# Tuning a nanobody against a RovC-like domain

The target is the T6SS transcription factor RovC-like DNA binding domain-containing protein from Alphaproteobacteria.

Target sequence: MGHSTPQFLDEPPQGQKLTSYDREHMTLYLRLLDADRDGADWREAVQILFGLNPDLDPEKCRQIHHTHLARAKWMTEHGYRELLRKDKSH

Starting nanobody, numbered sequentially along the chain: DVQLVESGGGLVQPGGSLRLSCAASGFTINDAVMGWFRQAPGKEREFIGAILVRLNHIYYEVSEKGRFTISRDNSKNTLYLQMNSLRPEDTAVYYCAAYILLPNYPNDPYWGQGTLVTVSS

This is the structural model for those sequences.
């Protein structure tokens, strides 16, 4: 871990397995899911959760919101199952 | 400190039912993926099922065939496993596990100490 990474990427790394980005952003994913369930406006969500101003670059802010919410939903269907399962005995 | 305490195990006859409890402290279960496992003597630990508590999204391992039901009570910070139609092969130590989805917690599950279920005539 010799290099810093941006706080938020434009899009979470995609794939069929959990990534280090996913693990570092679990709280963000949970909050995105809560906001989506509550019907929150994406502009408010991106301001509150990402600290971005959607008026300055609305297309990018919309992309960031959309891609991170999509990854959060993927977590509910596929990703969280991997968090508890191990091959080794205790 | 995070702690998971299973209870409700004991001796039950074949065909009987038990409800296991897992009382959590040191975190809110709504922030976790919670699950049940079991381990019979001389066997590997077996996954039973899991719940993403915030969304009440429950996944069961196929081998359970509908006899076991996971539920929770957020107000008591407690996870449950309802076991019906018990058979001698269900005899095992049953474990509760939690993976906490907050950044200041480890990237490994926490485990309870287990509660013994014995199904015998």
């Amino acid at each position: 871990m010799g290099h810093s990474t941006p706080q938020f990427l434009d899009e979470p790394p995609q794939g069929q397995k959990l990534t280090s980005y996913d693990r570092e952003h679990m709280t963000l994913y949970l909050r995105l899911l809560d906001a989506d369930r509550d019907g929150a406006d994406w502009r408010e969500a991106v301001q509150i959760l990402f600290g971005l101003n959607p008026d300055l670059d609305p297309e990018k802010c919309r992309q960031i919101h959309h891609t991170h919410l999509a990854r959060a939903k993927w977590m509910t269907e596929h990703g969280y199952r991997e968090l508890l399962r191990k091959d080794k005995s205790h | 400190d995070v702690q998971l305490v299973e209870s409700g195990g004991g001796l039950v006859q074949p065909g009987g039912s038990l409800r296991l409890s897992c009382a959590a402290s040191g975190f809110t279960i709504n922030d976790a993926v919670m699950g049940w496992f079991r381990q019979a003597p001389g066997k590997e630990r077996e996954f039973i099922g899991a719940i993403l508590v915030r969304l009440n999204h429950i996944y069961y391992e196929v081998s359970e065939k509908g006899r076991f039901t996971i539920s929770r009570d957020n107000s008591k910070n407690t996870l449950y496993l309802q076991m019906n139609s018990l058979r001698p092969e269900d005899t095992a130590v049953y474990y509760c596990a939690a993976y906490i989805l907050l950044p200041n917690y480890p990237n490994d599950p926490y485990w309870g100490q287990g509660t013994l279920v014995t199904v015998s005539s």

All structures and effects described here come from computation, with no experimental measurement.

## 1. What does L101A do in CDR3?

L101A leaves predicted affinity about the same, so the starting design remains the parent. The binder's Leu101 rests against target Met26 and Leu30. Alanine keeps Leu30, loses Met26 and hydrogen-bonds through its backbone to target Thr27. Meanwhile, binder Tyr99 picks up Met26, which may offset the shorter side chain.

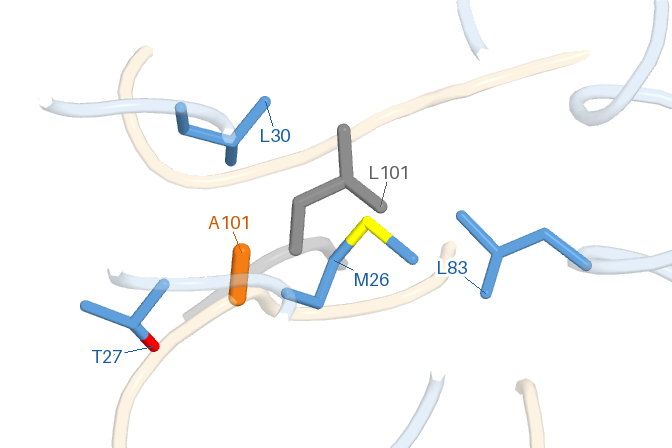
L101A beside target Met26, Thr27 and Leu30, with the old side chain gray, the new one orange and target residues blue. The close-ups each come from a single predicted structure, whose polar contacts are dashed; the text counts only contacts that most of the models share.

## 2. How does P109W affect the interface?

Predicted binding is weaker with P109W, and the variant is dropped. Pro109 in the binder's CDR3 sits against target Leu84, but the tryptophan variant cannot be placed reliably. Its double ring may be too bulky for this spot.

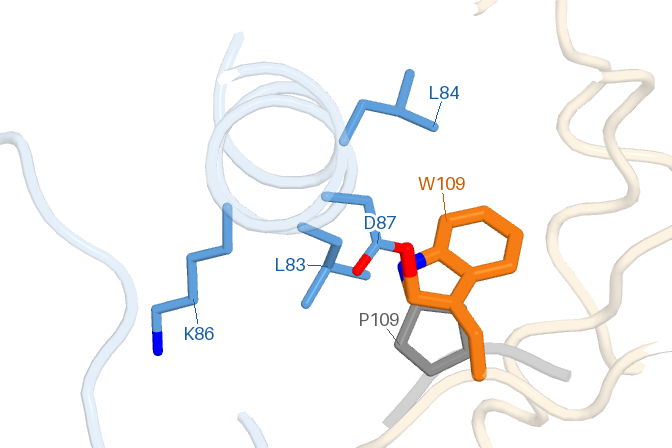
P109W near target Leu83, Leu84, Lys86 and Asp87.

## 3. What happens with A50M in CDR2?

Predicted affinity rises with A50M, and this variant becomes the parent. The binder's Ala50 reaches only target Tyr80, whereas methionine also extends to Arg81. The longer, flexible side chain plausibly covers more of this helical surface.

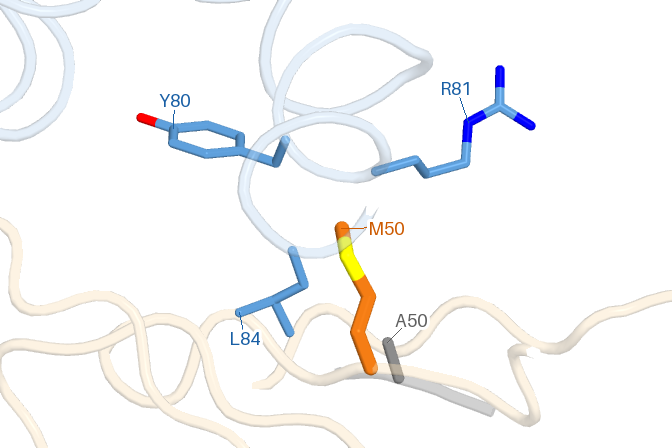
A50M with target Tyr80, Arg81 and Leu84.

## 4. How does L101A behave alongside Met50?

In this background L101A is expected to hurt, so leucine stays. The parent's Leu101 contacts target Met26 and Leu30 and already has the backbone hydrogen bond to Thr27. Alanine may therefore give up hydrophobic surface with nothing to gain, although its modelled placement is too uncertain to confirm that.

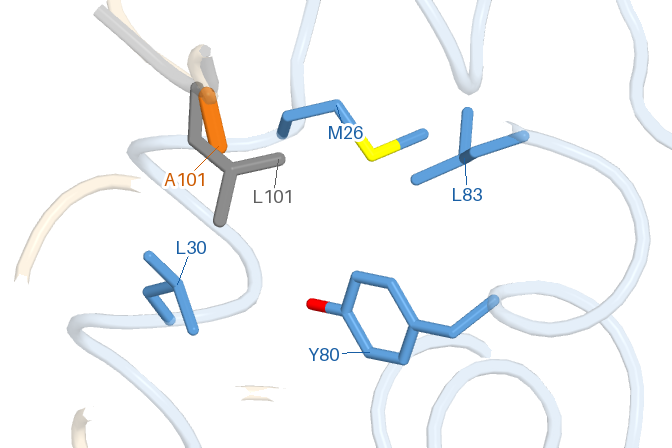
L101A laid onto the parent's pose, near target Met26, Leu30, Tyr80 and Leu83.

## 5. What comes of pairing L101F/N107G?

Predicted binding is essentially unchanged by L101F/N107G, and neither substitution is kept. The binder's Phe101 retains target Met26 and Leu30 and adds Leu83, but lacks the backbone bond to Thr27. Also in CDR3, replacing Asn107 with glycine nearly removes the contact with target Arg23. Gains and losses may cancel, but this pair cannot separate them.

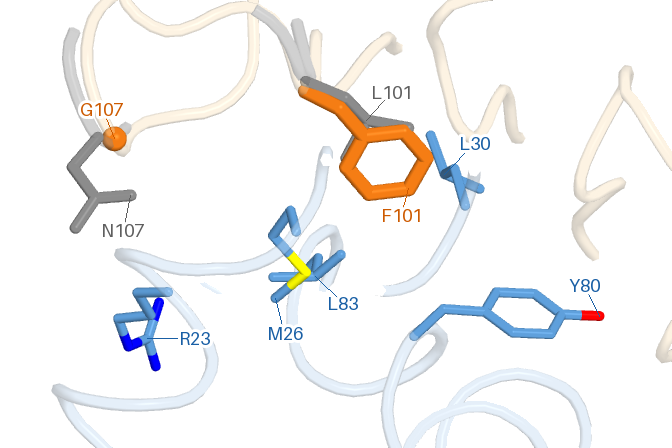
L101F/N107G with target Arg23, Met26, Leu30 and Leu83.

## 6. What is the effect of removing a hydroxyl with Y99F?

The calculation disfavors Y99F, and the parent keeps its tyrosine. Tyr99 in CDR3 lies against target Leu83. Phenylalanine touches both Leu83 and Arg23, but the nanobody shifts on the target. The hydroxyl may help set the binding orientation, though no specific bond accounts for this.

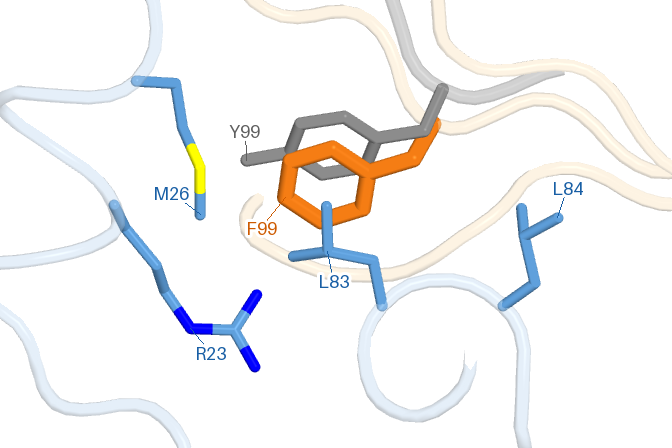
Y99F among target Arg23, Met26, Leu83 and Leu84.

## 7. How does the polar substitution L52N fare?

Predicted affinity falls with L52N, so it is set aside. Leu52 in the binder's CDR2 contacts target Leu30 and Tyr80, and the variant has no dependable bound arrangement. Asparagine is similar in size, but its amide is probably a poor match for these hydrophobic neighbors.

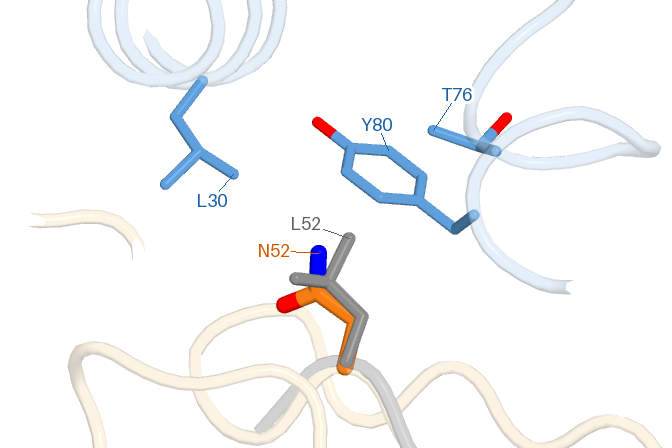
L52N superimposed on the parent's pose, with target Leu30, Thr76 and Tyr80.

## 8. What does a larger ring do in Y99W?

Y99W makes predicted binding much weaker and is discarded. The parent's Tyr99 meets target Leu83, while the position of the tryptophan variant is uncertain. Taken with Y99F, this suggests that being aromatic is not enough here, and that both the size and the hydroxyl of tyrosine matter.

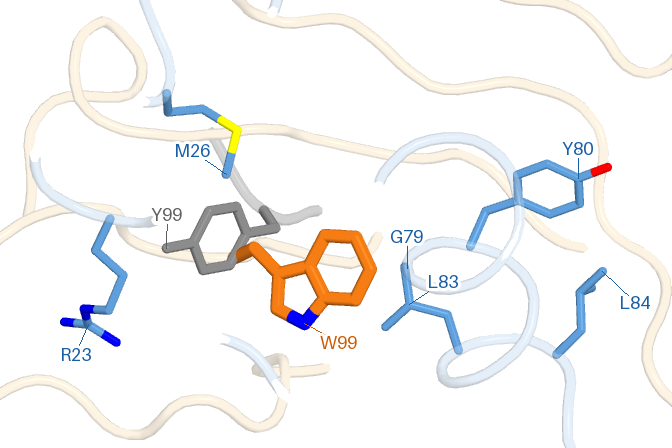
Y99W with target Arg23, Met26, Tyr80, Leu83 and Leu84.

## 9. What follows from R54S in CDR2?

R54S is expected to hurt, so arginine is retained. In this parent, Arg54 only grazes target Leu30 and Asp34, and the serine variant yields no trustworthy placement, so the contacts explain little. Arg54 does form a salt bridge with Asp34 in the starting design, which hints that its positive charge is useful.

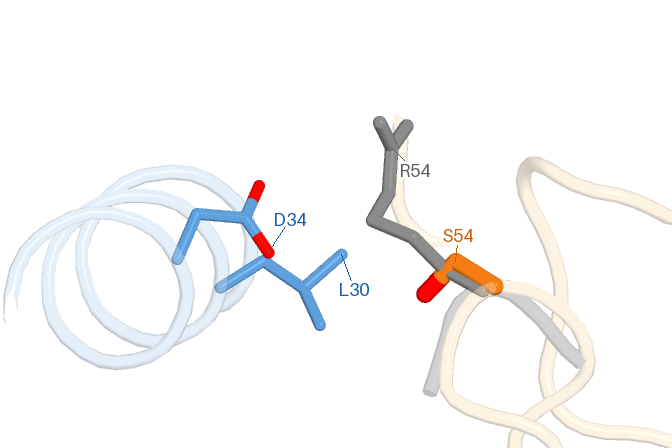
R54S overlaid on the parent's pose, beside target Leu30 and Asp34.

## 10. How does P109A compare with the parent?

Predicted affinity holds roughly steady with P109A, and the parent is unchanged. The binder's Pro109 leans on target Leu84, which alanine only brushes. That contact seems dispensable, and the position appears to accept a small residue more readily than a bulky tryptophan.

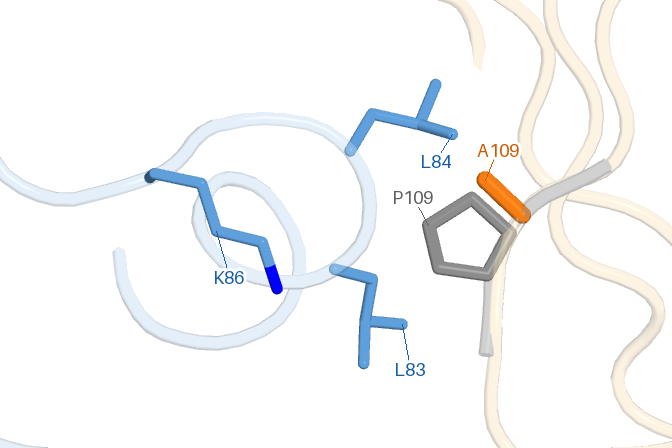
P109A near target Leu83, Leu84 and Lys86.

## 11. What changes with H57N in CDR2?

H57N is favored by the calculation and joins A50M in the parent. The binder's His57 presses against target Thr76 and hydrogen-bonds to its backbone. Asparagine preserves the bond without the packing, and binder Leu52 now reaches Thr76. The smaller amide may do the same polar job while leaving room for the leucine.

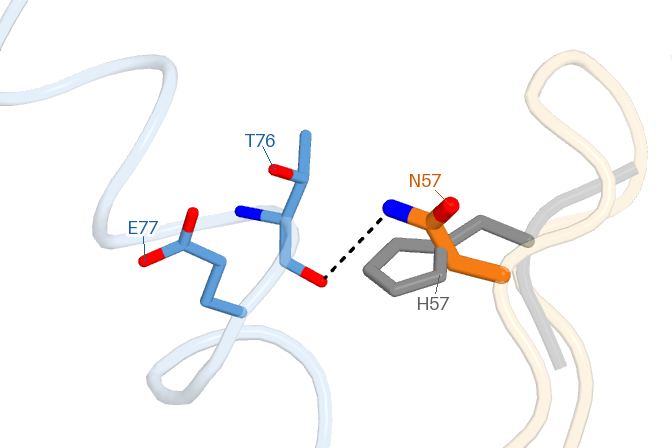
H57N next to target Thr76 and Glu77.

## 12. What do the isoleucines of V33I/L55I do?

With V33I/L55I, predicted binding is weaker, and neither is carried forward. Val33 in the binder's CDR1 contacts target Tyr80 and Leu84, and isoleucine adds Leu83. CDR2 position 55 touches target Thr76 with either side chain. Elsewhere, binder Asn107 loses its hydrogen bond and packing with target Arg23, a possible cost that this pair cannot assign to either substitution.

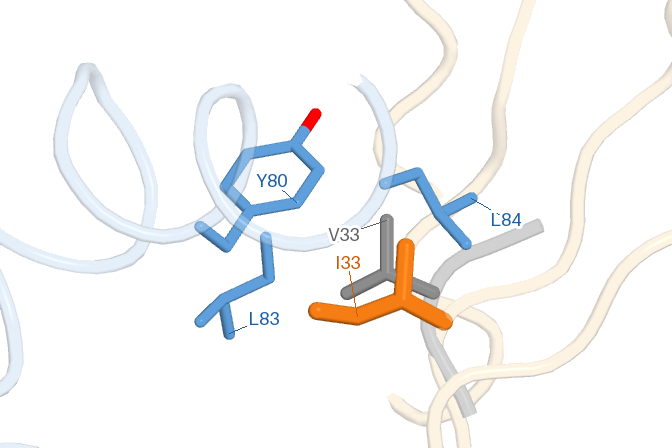
V33I from the V33I/L55I variant, with target Tyr80, Leu83 and Leu84.

## 13. What does V33I do alone?

Predicted affinity also falls with V33I alone, so valine stays. The binder's Ile33 again adds target Leu83 to Tyr80 and Leu84, and no lost contact explains the result. The extra carbon may crowd a site that valine already fills. V33I could thus account for the previous decline, while the effect of L55I remains unknown.

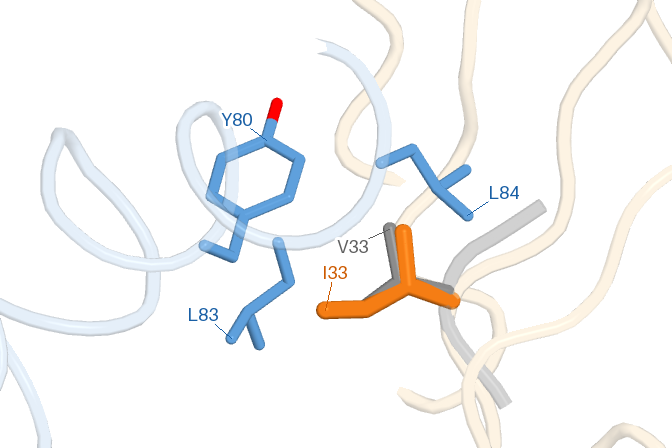
V33I beside target Tyr80, Leu83 and Leu84.

## 14. How does the combination M50A/N107H fare?

M50A/N107H is expected to help, and the variant becomes the parent, undoing A50M. The binder's Met50 contacts target Tyr80, Arg81 and Leu84, whereas alanine only skims Tyr80 and Leu84. Binder position 107 trades its hydrogen bond and packing with target Arg23 for histidine packing against Glu24.

Other contacts appear too. Target Tyr80 gains a hydrogen bond with the backbone of binder Ile58 and packing from binder Tyr59, while framework Glu61 forms a salt bridge with target Arg85. A smaller residue 50 might let this stretch settle closer, but neither substitution can be credited alone.

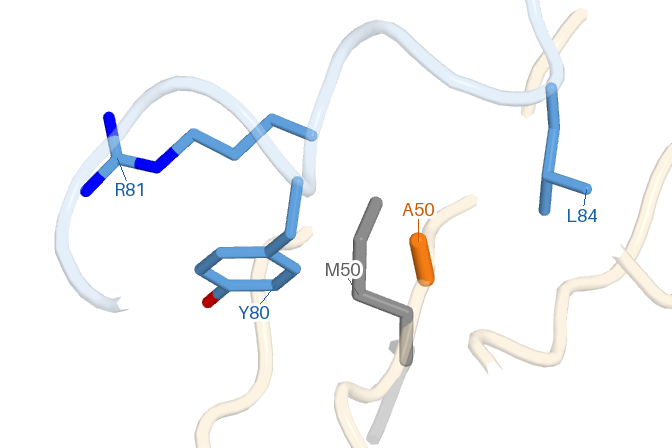
M50A from the M50A/N107H variant, with target Tyr80, Arg81 and Leu84.

## 15. What does L101F do as a single substitution?

Predicted binding is stronger with L101F, and it is kept. Like leucine, the binder's Phe101 contacts target Met26 and Leu30, and it adds a backbone hydrogen bond to Thr27. Binder Leu52 now reaches Met26 and binder Arg54 reaches Leu30, although binder Tyr59 and Pro103 lose their packing against target Tyr80 and Thr27, respectively.

The broad ring may cover this hydrophobic patch more fully. Its neutral showing in L101F/N107G could reflect either the glycine or the different parent.

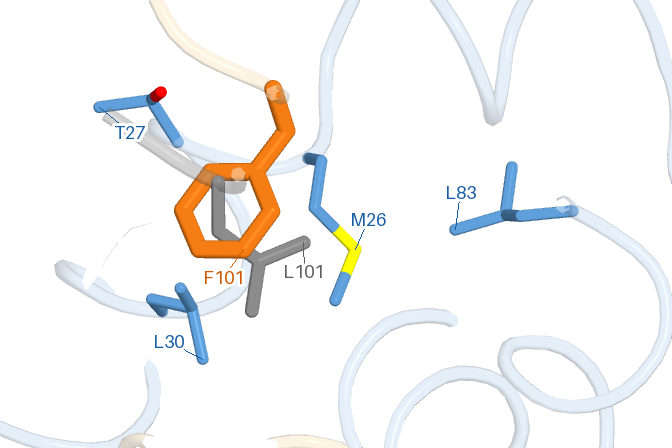
L101F with target Met26, Thr27, Leu30 and Leu83.

## 16. How does L52N behave in this background?

Predicted affinity falls sharply with L52N, and leucine is retained. The parent's Leu52 now spans target Met26, Thr76 and Tyr80, while the asparagine variant again cannot be positioned with confidence. The larger penalty is consistent with leucine having become more central to the hydrophobic packing.

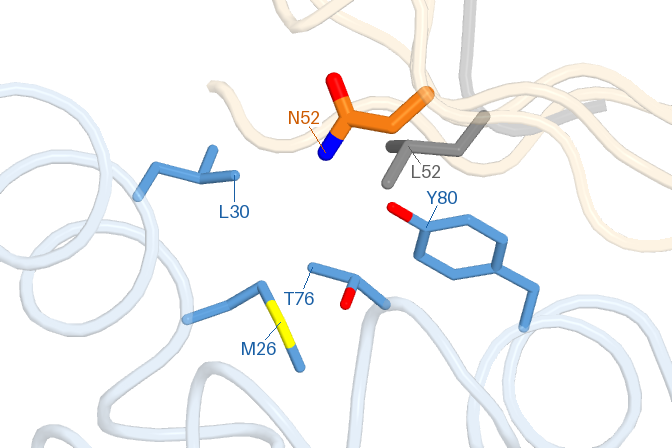
L52N among target Met26, Leu30, Thr76 and Tyr80.

## What this target wants from a binder

The best design is the variant from trial 15, which carries H57N/L101F/N107H relative to the start. Its predicted binding is much stronger than the starting nanobody's, and its interface is modelled with moderate confidence.

Final sequence: DVQLVESGGGLVQPGGSLRLSCAASGFTINDAVMGWFRQAPGKEREFIGAILVRLNNIYYEVSEKGRFTISRDNSKNTLYLQMNSLRPEDTAVYYCAAYIFLPNYPHDPYWGQGTLVTVSS

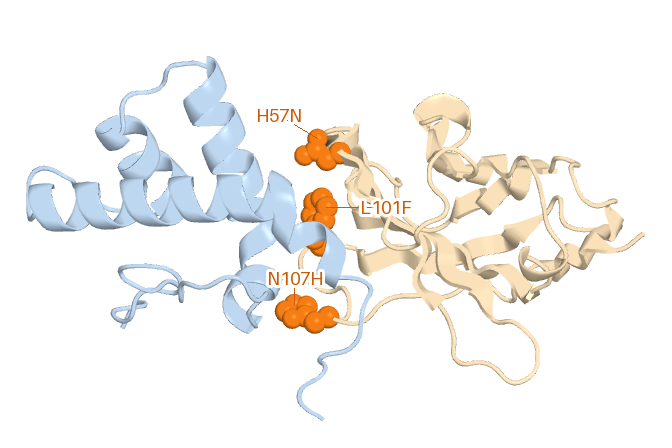
The final complex, with the target pale blue, the binder pale orange and side chains that differ from the start as orange spheres.

The predictions favor hydrophobic cover for the target's helices. On the binder, that means phenylalanine at 101 against target Met26 and Leu30, and leucine at 52 against target Met26, Thr76 and Tyr80. Shape appears to matter too, with valine preferred at binder position 33 over target Tyr80, Leu83 and Leu84, and tyrosine at 99 beside target Arg23 and Leu83.

Around this core, the favored design uses a compact Asn57 to hydrogen-bond to the backbone of target Thr76, and Arg54 to pair with target Asp34. It also sets binder Glu61 against target Arg85 and combines a small Ala50 with His107, though the separate contributions of these residues in this design are untested.

The calculations argue against a polar asparagine at binder position 52, serine at 54, isoleucine at 33, phenylalanine or tryptophan at 99, and tryptophan at 109. Alanine at 101 is neutral at best. An added contact does not guarantee higher predicted affinity, and the choices at 50 and 101 are best reassessed whenever the rest of the binder changes.